# An antibody Fv against a heavy-metal-associated domain

The target, a heavy-metal-associated domain protein from Bacillota, presents a chemically mixed site. A cysteine-rich loop runs into a helix, and acidic loops lie nearby. A binder has to cover sulfur atoms and exposed backbone while accommodating carboxylates that are costly to strip of water.

All structures and changes in binding described here are computed, not measured.

Target: MGTITKQYTLEGLCCGNCAAKIKKDVSLLNGVRSADVNTDTALLSLEIDSGWNPDVLSGEITRIAAAHDEDIIVKEALA

Starting Fv: VH: EVQLVESGGVLVKPGGSLKLSCAASGFTFDEYPMSWVRQTPEKRLEWVATISRLGTSTYYTDDVKGRFTVSRDNARNNLFLQMSHLRSEDTGIYYCSRLRTLGAFAFWGRGTTLTVSS VL: DIQMTQSPTSLSVSVGETVTITCRISENVNNMVAWYQQKEGKSPQLLVYARSNLADGVPSRFSGSGSGTQYSLKINSLQSEDFGNYYCQHHYDYTKTFGGGTKVEIK

Structure prediction before any mutation:
Amino acid sequence: MGTITKQYTLEGLCCGNCAAKIKKDVSLLNGVRSADVNTDTALLSLEIDSGWNPDVLSGEITRIAAAHDEDIIVKEALA
Amino acid sequence: EVQLVESGGVLVKPGGSLKLSCAASGFTFDEYPMSWVRQTPEKRLEWVATISRLGTSTYYTDDVKGRFTVSRDNARNNLFLQMSHLRSEDTGIYYCSRLRTLGAFAFWGRGTTLTVSS
Amino acid sequence: DIQMTQSPTSLSVSVGETVTITCRISENVNNMVAWYQQKEGKSPQLLVYARSNLADGVPSRFSGSGSGTQYSLKINSLQSEDFGNYYCQHHYDYTKTFGGGTKVEIK
Repeated sequence: MGTITKQYTLEGLCCGNCAAKIKKDVSLLNGVRSADVNTDTALLSLEIDSGWNPDVLSGEITRIAAAHDEDIIVKEALA
Repeated sequence: EVQLVESGGVLVKPGGSLKLSCAASGFTFDEYPMSWVRQTPEKRLEWVATISRLGTSTYYTDDVKGRFTVSRDNARNNLFLQMSHLRSEDTGIYYCSRLRTLGAFAFWGRGTTLTVSS
Repeated sequence: DIQMTQSPTSLSVSVGETVTITCRISENVNNMVAWYQQKEGKSPQLLVYARSNLADGVPSRFSGSGSGTQYSLKINSLQSEDFGNYYCQHHYDYTKTFGGGTKVEIK
């Protein structure tokens, strides 16, 4: 099975450590091979197993972000 | 263009109270966390308070906890700092700032001057 | 609190010289260091964030570097509009501490 890349923007972050914690927690999701956050844009880039449901993935990232700050917005980035 | 305009700074006696305001324009206010940063007469910069974009979370430097309250009115694009039990050490220029992602202070207002003196 | 020790306190330099300002930090802030410029009578302006990202509109003669507990701001070929005060600051956690400042003035 191959992997695909998905990208999300994290809006409303108040600190750099918040981004690092979200990256770490997202990287622990089943089927996520790697996660990285761009230090300029706070773009979250994931390498994931093909077959992830995009709505489920978006929901899981939102839940993780909200655990750190309820006011963070997670948006899927357009290609 | 992003504009941040602080107001309300005046001379106040120790123990007094004061509310500072910051009027924001040129951006979608409720998309950004906001902060208050002050500059002492010695030119030191000190972070005072941060409020998340919808106001669900607020954060304060230790020496203002219990005395200062940050708030926002997203419908009117205003940020506030309610201050009480003012001390001479609170004297300075108070800046309103819009945070960028990752929490740096990307945009600053022109400042409003608070003097706490007998 | 994370403490920021900035050096030097002041510099006297000529236009065209290269300036380096250093910020030593009491703990590892994972590159979450910003630099600000404040000209006389003006508000601070963001120059650099997350160690090395230039803010919009900042000339490329400014650069940030460092890691761990030590970070630097470099100004290559200083211009007349670059004189003023410079501050480092961490944006690692919610407490955002500033360095004491460096005054860069004309020789």

Numbering is sequential along each chain. Binder residues are marked VH or VL, and each design is compared with the template, the best design up to that point.

## 1. VL K96L

VL K96, in CDR-L3, hydrogen-bonds to the backbone of target C14. The predicted outcome of VL K96L is a large loss of affinity. No reliable complex emerges. Leucine has no side-chain donor, so the missing bond is a plausible cause. The template stays.

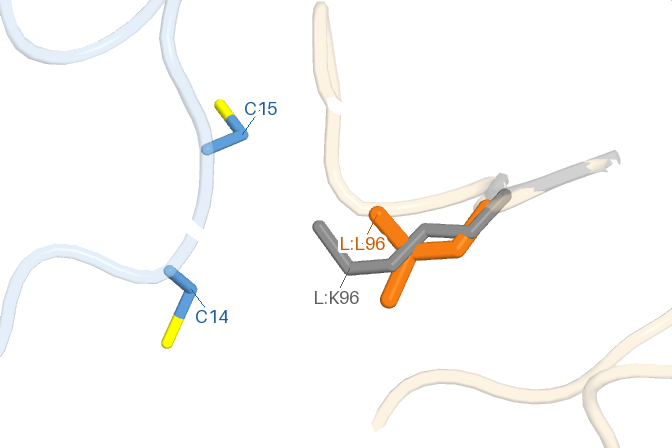
VL K96L, overlaid on the template's pose near target C14 and C15, with the old side chain gray, the new one orange and target residues blue. Each close-up shows one of several predicted models, with close polar atoms joined by dashes; a bond that most other predictions lack is treated as absent in the text.

## 2. VH R53K

VH R53, in CDR-H2, bonds to the backbone of target D71 and rests against D71 and I73. VH R53K is expected to weaken binding greatly and is dropped. Its pose is uncertain. Lysine keeps the charge, so arginine's reach and flat guanidinium group probably matter.

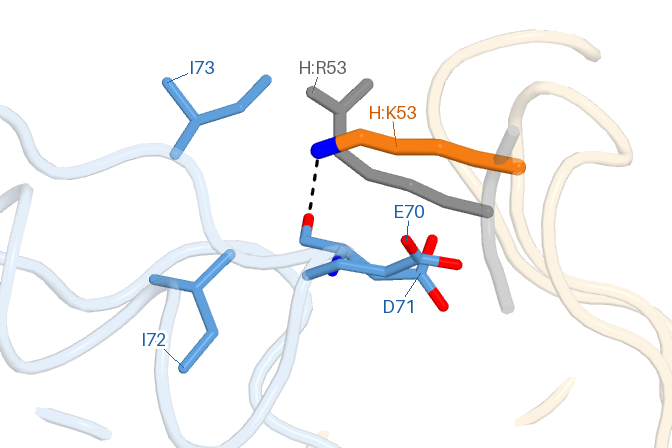
VH R53K beside target E70, D71, I72 and I73.

## 3. VH G55E + VL A50S

The backbone of VH G55 bonds to target D71, while VL A50, in CDR-L2, grazes target T39. Benchmarked against the template, this design ranks far lower for predicted binding. It cannot be placed reliably and is discarded. A glutamate beside D71 could be repelled, but neither mutation is tested alone.

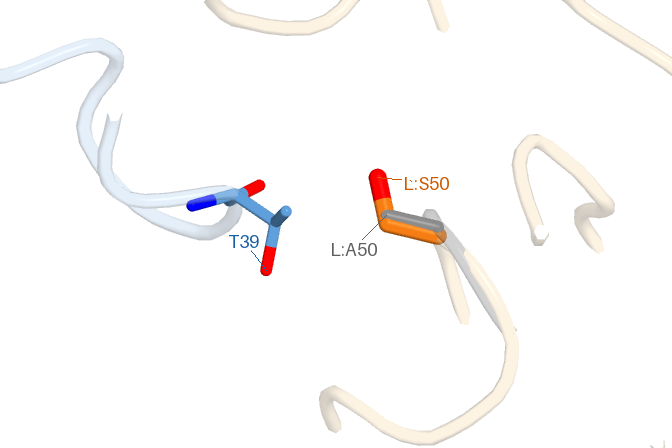
VL A50S, overlaid on the template's pose near target T39.

## 4. VH T56R + S57N

In CDR-H2, VH T56 touches target E70 and bonds to D71 through both backbone and side chain. VH S57 only brushes target D69 and D71. Built from the template, the double mutant is the stronger predicted binder and replaces it.

VH R56 keeps the backbone bond to D71 and adds a salt bridge there. VH R56 and N57 both bond to the E70 backbone, and VH N57 leans on D69, which also gains a hydrogen bond from VH Y59. Positive charge and extra donors likely suit this acidic loop, though the two mutations cannot be credited separately.

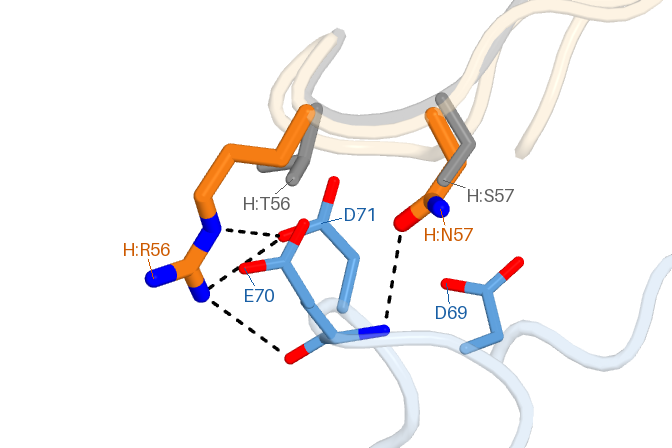
VH T56R + S57N with target D69, E70 and D71.

## 5. VL D93V + K96R

In CDR-L3, VL D93 lightly touches target C15, and VL K96 bonds to the target C14 backbone. Placed in the template, the pair shifts predicted binding very unfavorably. With no trustworthy pose, contacts cannot show which mutation is responsible. Neither is kept.

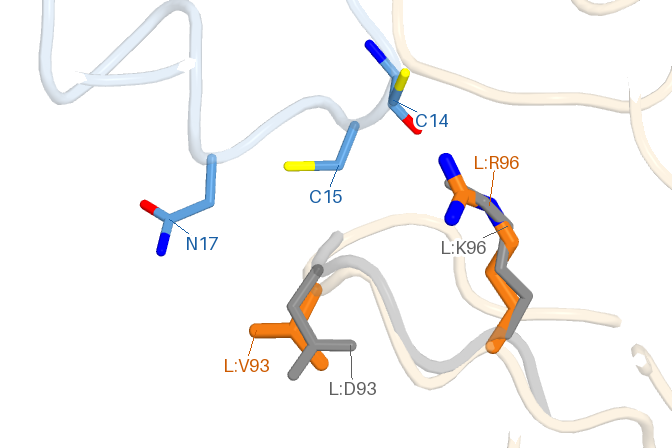
VL D93V + K96R, overlaid on the template's pose near target C14, C15 and N17.

## 6. VH P33S

VH P33, in CDR-H1, lies against target G12 and C14. Put simply, VH P33S is predicted to make the Fv stick less tightly, so proline stays.

Serine hardly reaches either residue. VH T50 also loses C14, and VH L102 moves its backbone bond from target G16 to L13. Proline's rigid, nonpolar ring probably fits this loop better than a small hydroxyl.

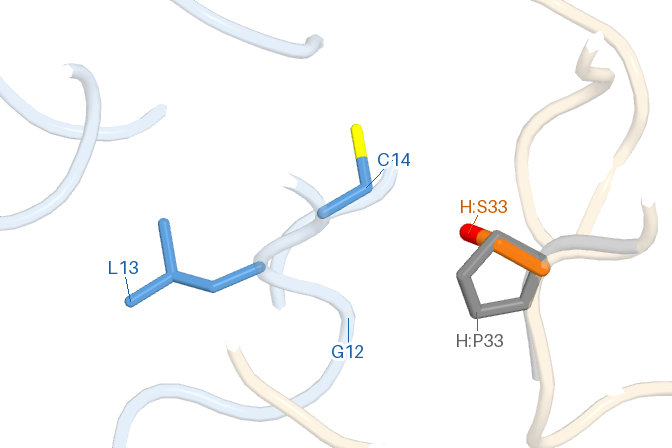
VH P33S near target G12, L13 and C14.

## 7. VL K96R

The lysine bonded to the target C14 backbone now changes alone. The predicted outcome of VL K96R is a loss of affinity, and the template stays.

Arginine keeps the bond, so the contacts do not explain the drop. Together with the leucine result, it suggests a need for a donor of lysine's size and shape. The steeper loss in design 5 implies that VL D93V adds a cost in that pairing.

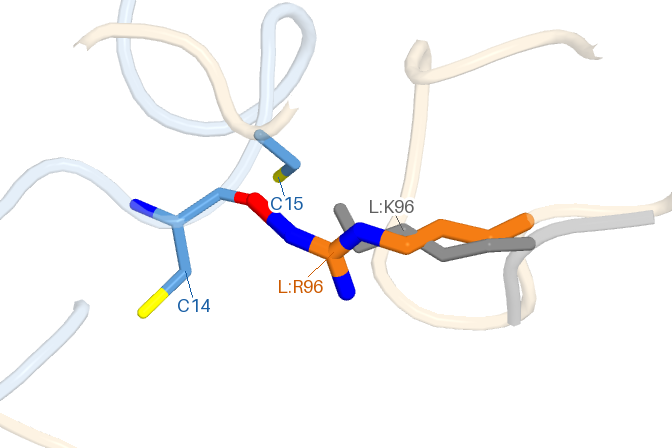
VL K96R beside target C14 and C15.

## 8. VH S52R + R53K

VH S52 touches and hydrogen-bonds to target D71, while VH R53 contacts the D71 backbone and I73. The pair is expected to weaken binding severely and is dropped. No dependable pose results. VH R53K is already very costly alone, so this shows only that VH S52R does not rescue it.

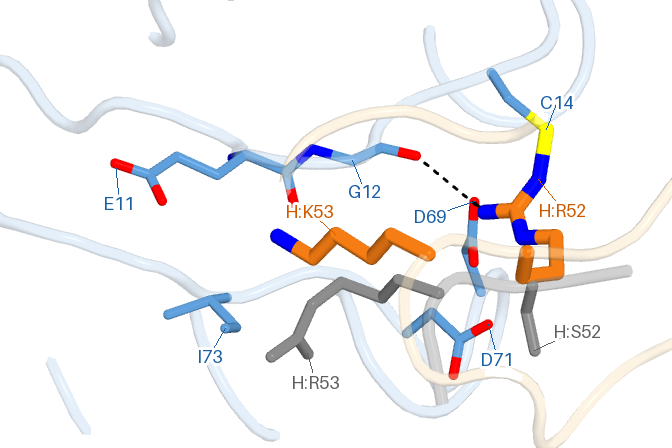
VH S52R + R53K with target E11, G12, C14, D69, D71 and I73.

## 9. VH T101L + VL Y92G

VH T101, in CDR-H3, sits against target T41 and A42. VL Y92, in CDR-L3, covers target N17 and makes backbone bonds with G16 and N17. Against the template, this design ranks lower for predicted binding and is set aside.

VH L101 adds contact with target L13, but VH R100 loses its bond to the target D40 backbone. VL G92 still bonds to N17 but gives up the packing there and the G16 bond. Either mutation could account for the decline.

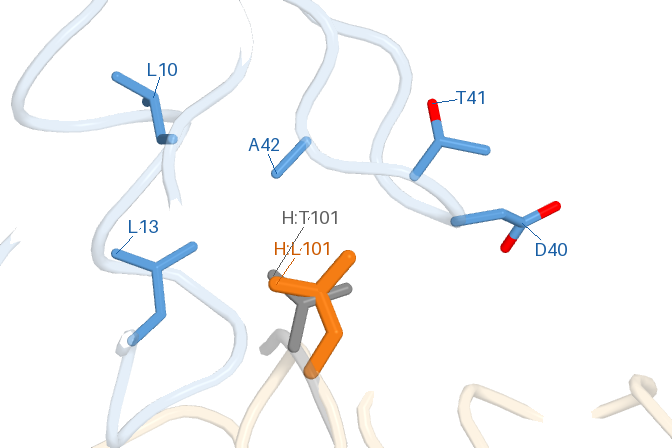
VH T101L among target L10, L13, D40, T41 and A42.

## 10. VL Y92W

VL Y92 bonds to the backbone of target G16 and N17 but packs only against N17. The VL Y92W variant is modelled as the stronger binder and becomes the template.

Tryptophan keeps both bonds and spreads across G16, N17 and A20. Nearby, VH L102 trades its G16 contacts for a backbone bond with target L13 and packing against L13 and C15. The larger ring probably benefits from the open helix surface left by glycine and alanine.

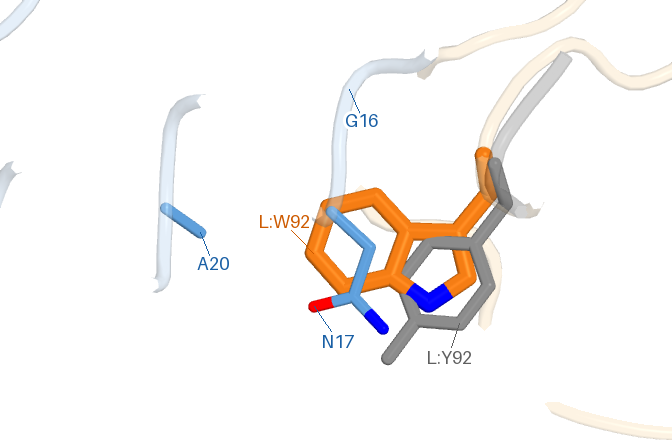
VL Y92W with target G16, N17 and A20.

## 11. VL D93Y

In this template, VL D93 hydrogen-bonds to target N17. VL D93Y leaves predicted binding about where it was. Tyrosine rests against N17 instead, perhaps offsetting the lost bond. Aspartate is retained.

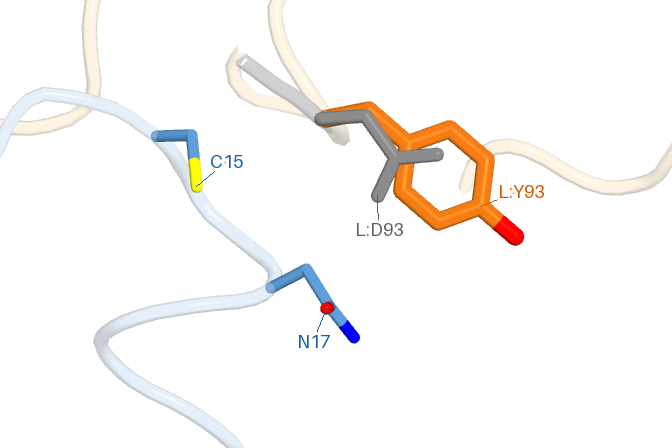
VL D93Y near target C15 and N17.

## 12. VL N53H

VL N53, in CDR-L2, lies against target D40. With VL N53H, the Fv is predicted to stick about as tightly as before. Histidine makes the same contact, suggesting that either polar side chain serves. The template is unchanged.

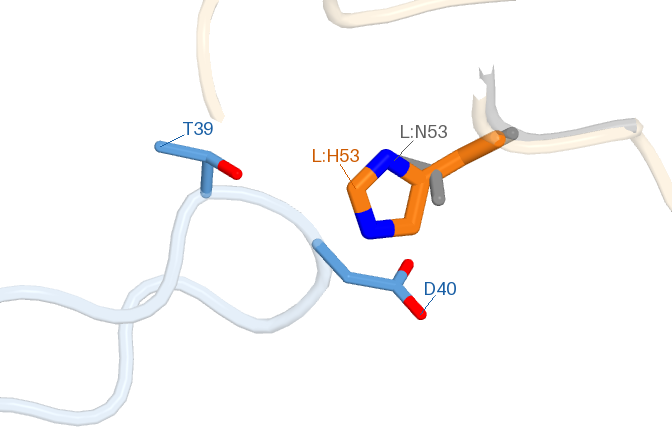
VL N53H beside target T39 and D40.

## 13. VH N57R + VL W92Y

VH N57 touches target D69 and bonds to the E70 backbone, while VL W92 covers target G16, N17 and A20. The predicted outcome for the pair is a loss of affinity, and neither mutation is kept.

VH R57 forms a salt bridge with E70 and bonds to the target H68 backbone. VL Y92 loses G16 and A20, and VL D93 loses its N17 bond. Undoing design 10 could explain the drop, so the arginine's own effect remains unknown.

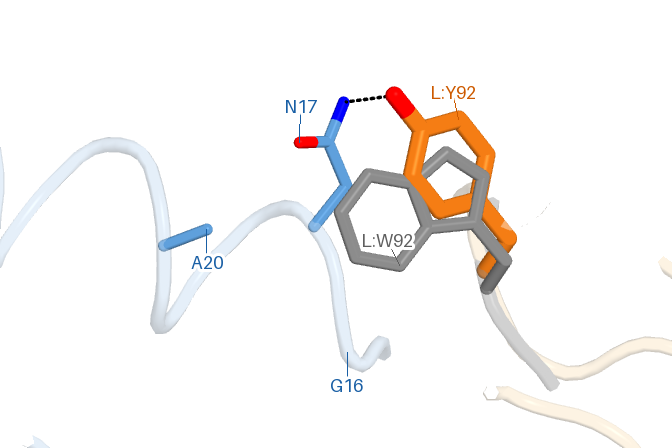
VL W92Y with target G16, N17 and A20.

## 14. VH R100H

VH R100, in CDR-H3, holds target D40 through a salt bridge and a bond to its backbone. VH R100H is expected to weaken binding, so arginine stays.

Histidine only skims target L13 and D40, and bonds from VH N57 and L102 switch partners. Being shorter and mostly uncharged, histidine likely cannot replace arginine's double grip.

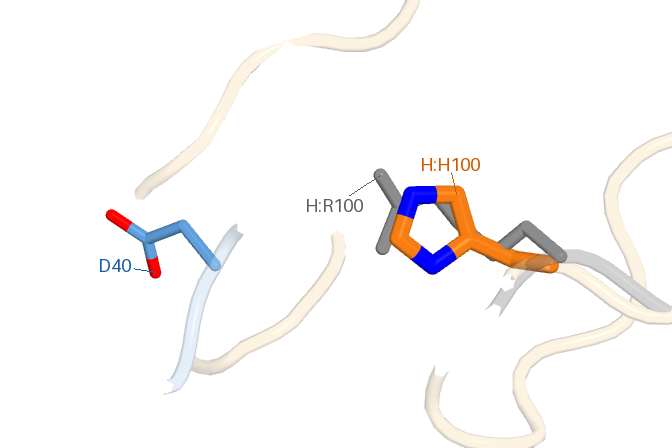
VH R100H near target D40.

## 15. VH L102M

VH L102, in CDR-H3, makes a backbone bond with target L13 and touches L13, C15 and T39. Compared with the template, VH L102M ranks higher for predicted binding and is carried forward.

VH M102 makes backbone bonds with both L13 and G16 and contacts target L13, G16, A19, T39 and A42. Its C15 contact goes, as does that of VL Y94 with target C18. The flexible, unbranched chain seems to fit better between the helix and the T39 loop.

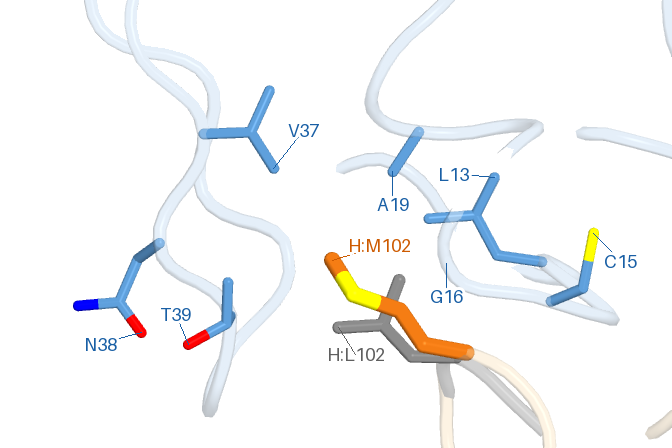
VH L102M among target L13, C15, G16, A19, V37, N38 and T39.

## 16. VH T101R

VH T101 now packs only against target A42. The VH T101R variant is the weaker predicted binder and is dropped.

Arginine touches T41 and A42 and bonds to the T41 backbone, and VH T50 regains target C14. However, VH M102 loses its backbone bond with target L13. The added bulk may displace CDR-H3, costing more than the new contacts return.

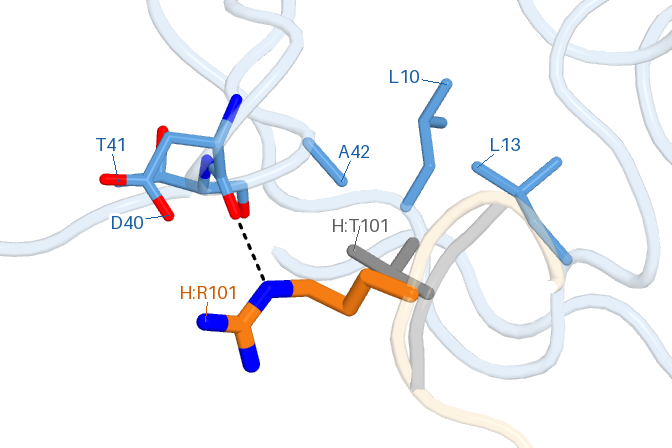
VH T101R among target L10, L13, D40, T41 and A42.

## 17. VH L54Y + L99F

VH L54, in CDR-H2, touches target D71 and bonds to it through the backbone. VH L99, in CDR-H3, grazes target C14. Together, the mutations shift predicted binding very unfavorably, and the template stays.

VH Y54 keeps the D71 contacts and VH F99 presses against C14. VH R53 exchanges its D71 backbone bond for a salt bridge with target E11, VH T101 leaves A42, and VH M102 loses its L13 bond. The rings may disturb both loops, but neither is tested alone.

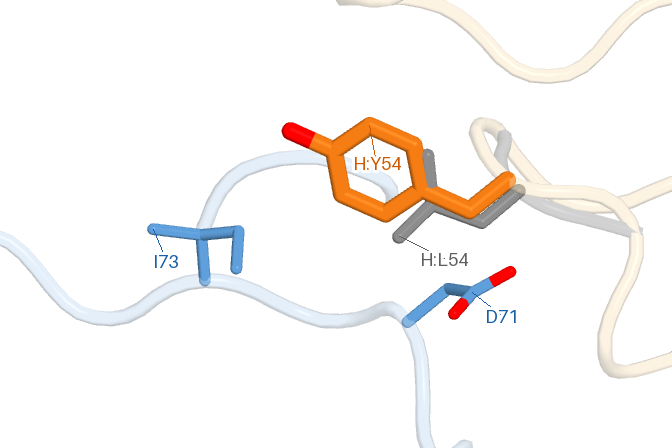
VH L54Y beside target D71 and I73.

## The final design

Design 15 is the best overall, carrying VH T56R + S57N + L102M and VL Y92W. Its predicted binding is far better than that of the start, and its interface is modelled with confidence.

Final Fv: VH: EVQLVESGGVLVKPGGSLKLSCAASGFTFDEYPMSWVRQTPEKRLEWVATISRLGRNTYYTDDVKGRFTVSRDNARNNLFLQMSHLRSEDTGIYYCSRLRTMGAFAFWGRGTTLTVSS VL: DIQMTQSPTSLSVSVGETVTITCRISENVNNMVAWYQQKEGKSPQLLVYARSNLADGVPSRFSGSGSGTQYSLKINSLQSEDFGNYYCQHHWDYTKTFGGGTKVEIK

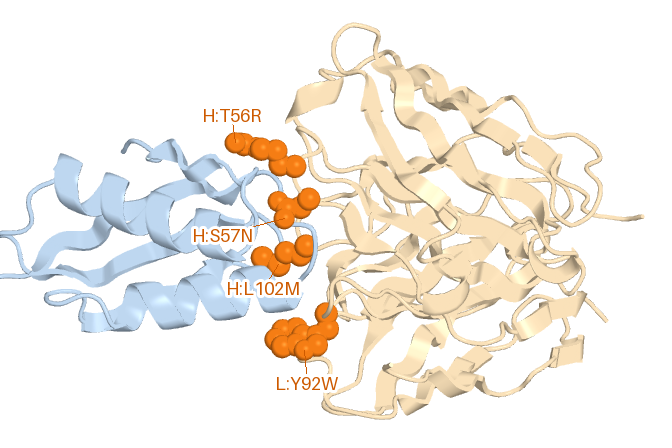
The final complex, with the target pale blue, the binder pale orange and the side chains that differ from the start as orange spheres.

## What this target wants

At the acidic loops, the predictions favor well-placed donors and positive charge. VH residues 52 to 56 surround target D71, with arginine preferred at VH 53 and the VH R56 and N57 pair extending the hold to D69 and E70. Target D40 favors VH R100 and also bonds to the framework residue VL Y49.

Around the cysteine loop and helix, the predictions favor close nonpolar fit alongside backbone hydrogen bonds: proline at VH 33, flexible methionine at VH 102 and broad tryptophan at VL 92, with lysine at VL 96 as the donor to target C14. VL 53 tolerates histidine and VL 93 tolerates tyrosine.

The predictions argue against swapping lysine and arginine at VH 53 or VL 96, against serine at VH 33 or histidine at VH 100, and against arginine at VH 101. Added bulk at VH 54 and 99 together, and glutamate beside target D71, are suspect, though tested only in pairs. New contacts appear to be worth little when they cost neighboring residues their bonds to the target backbone.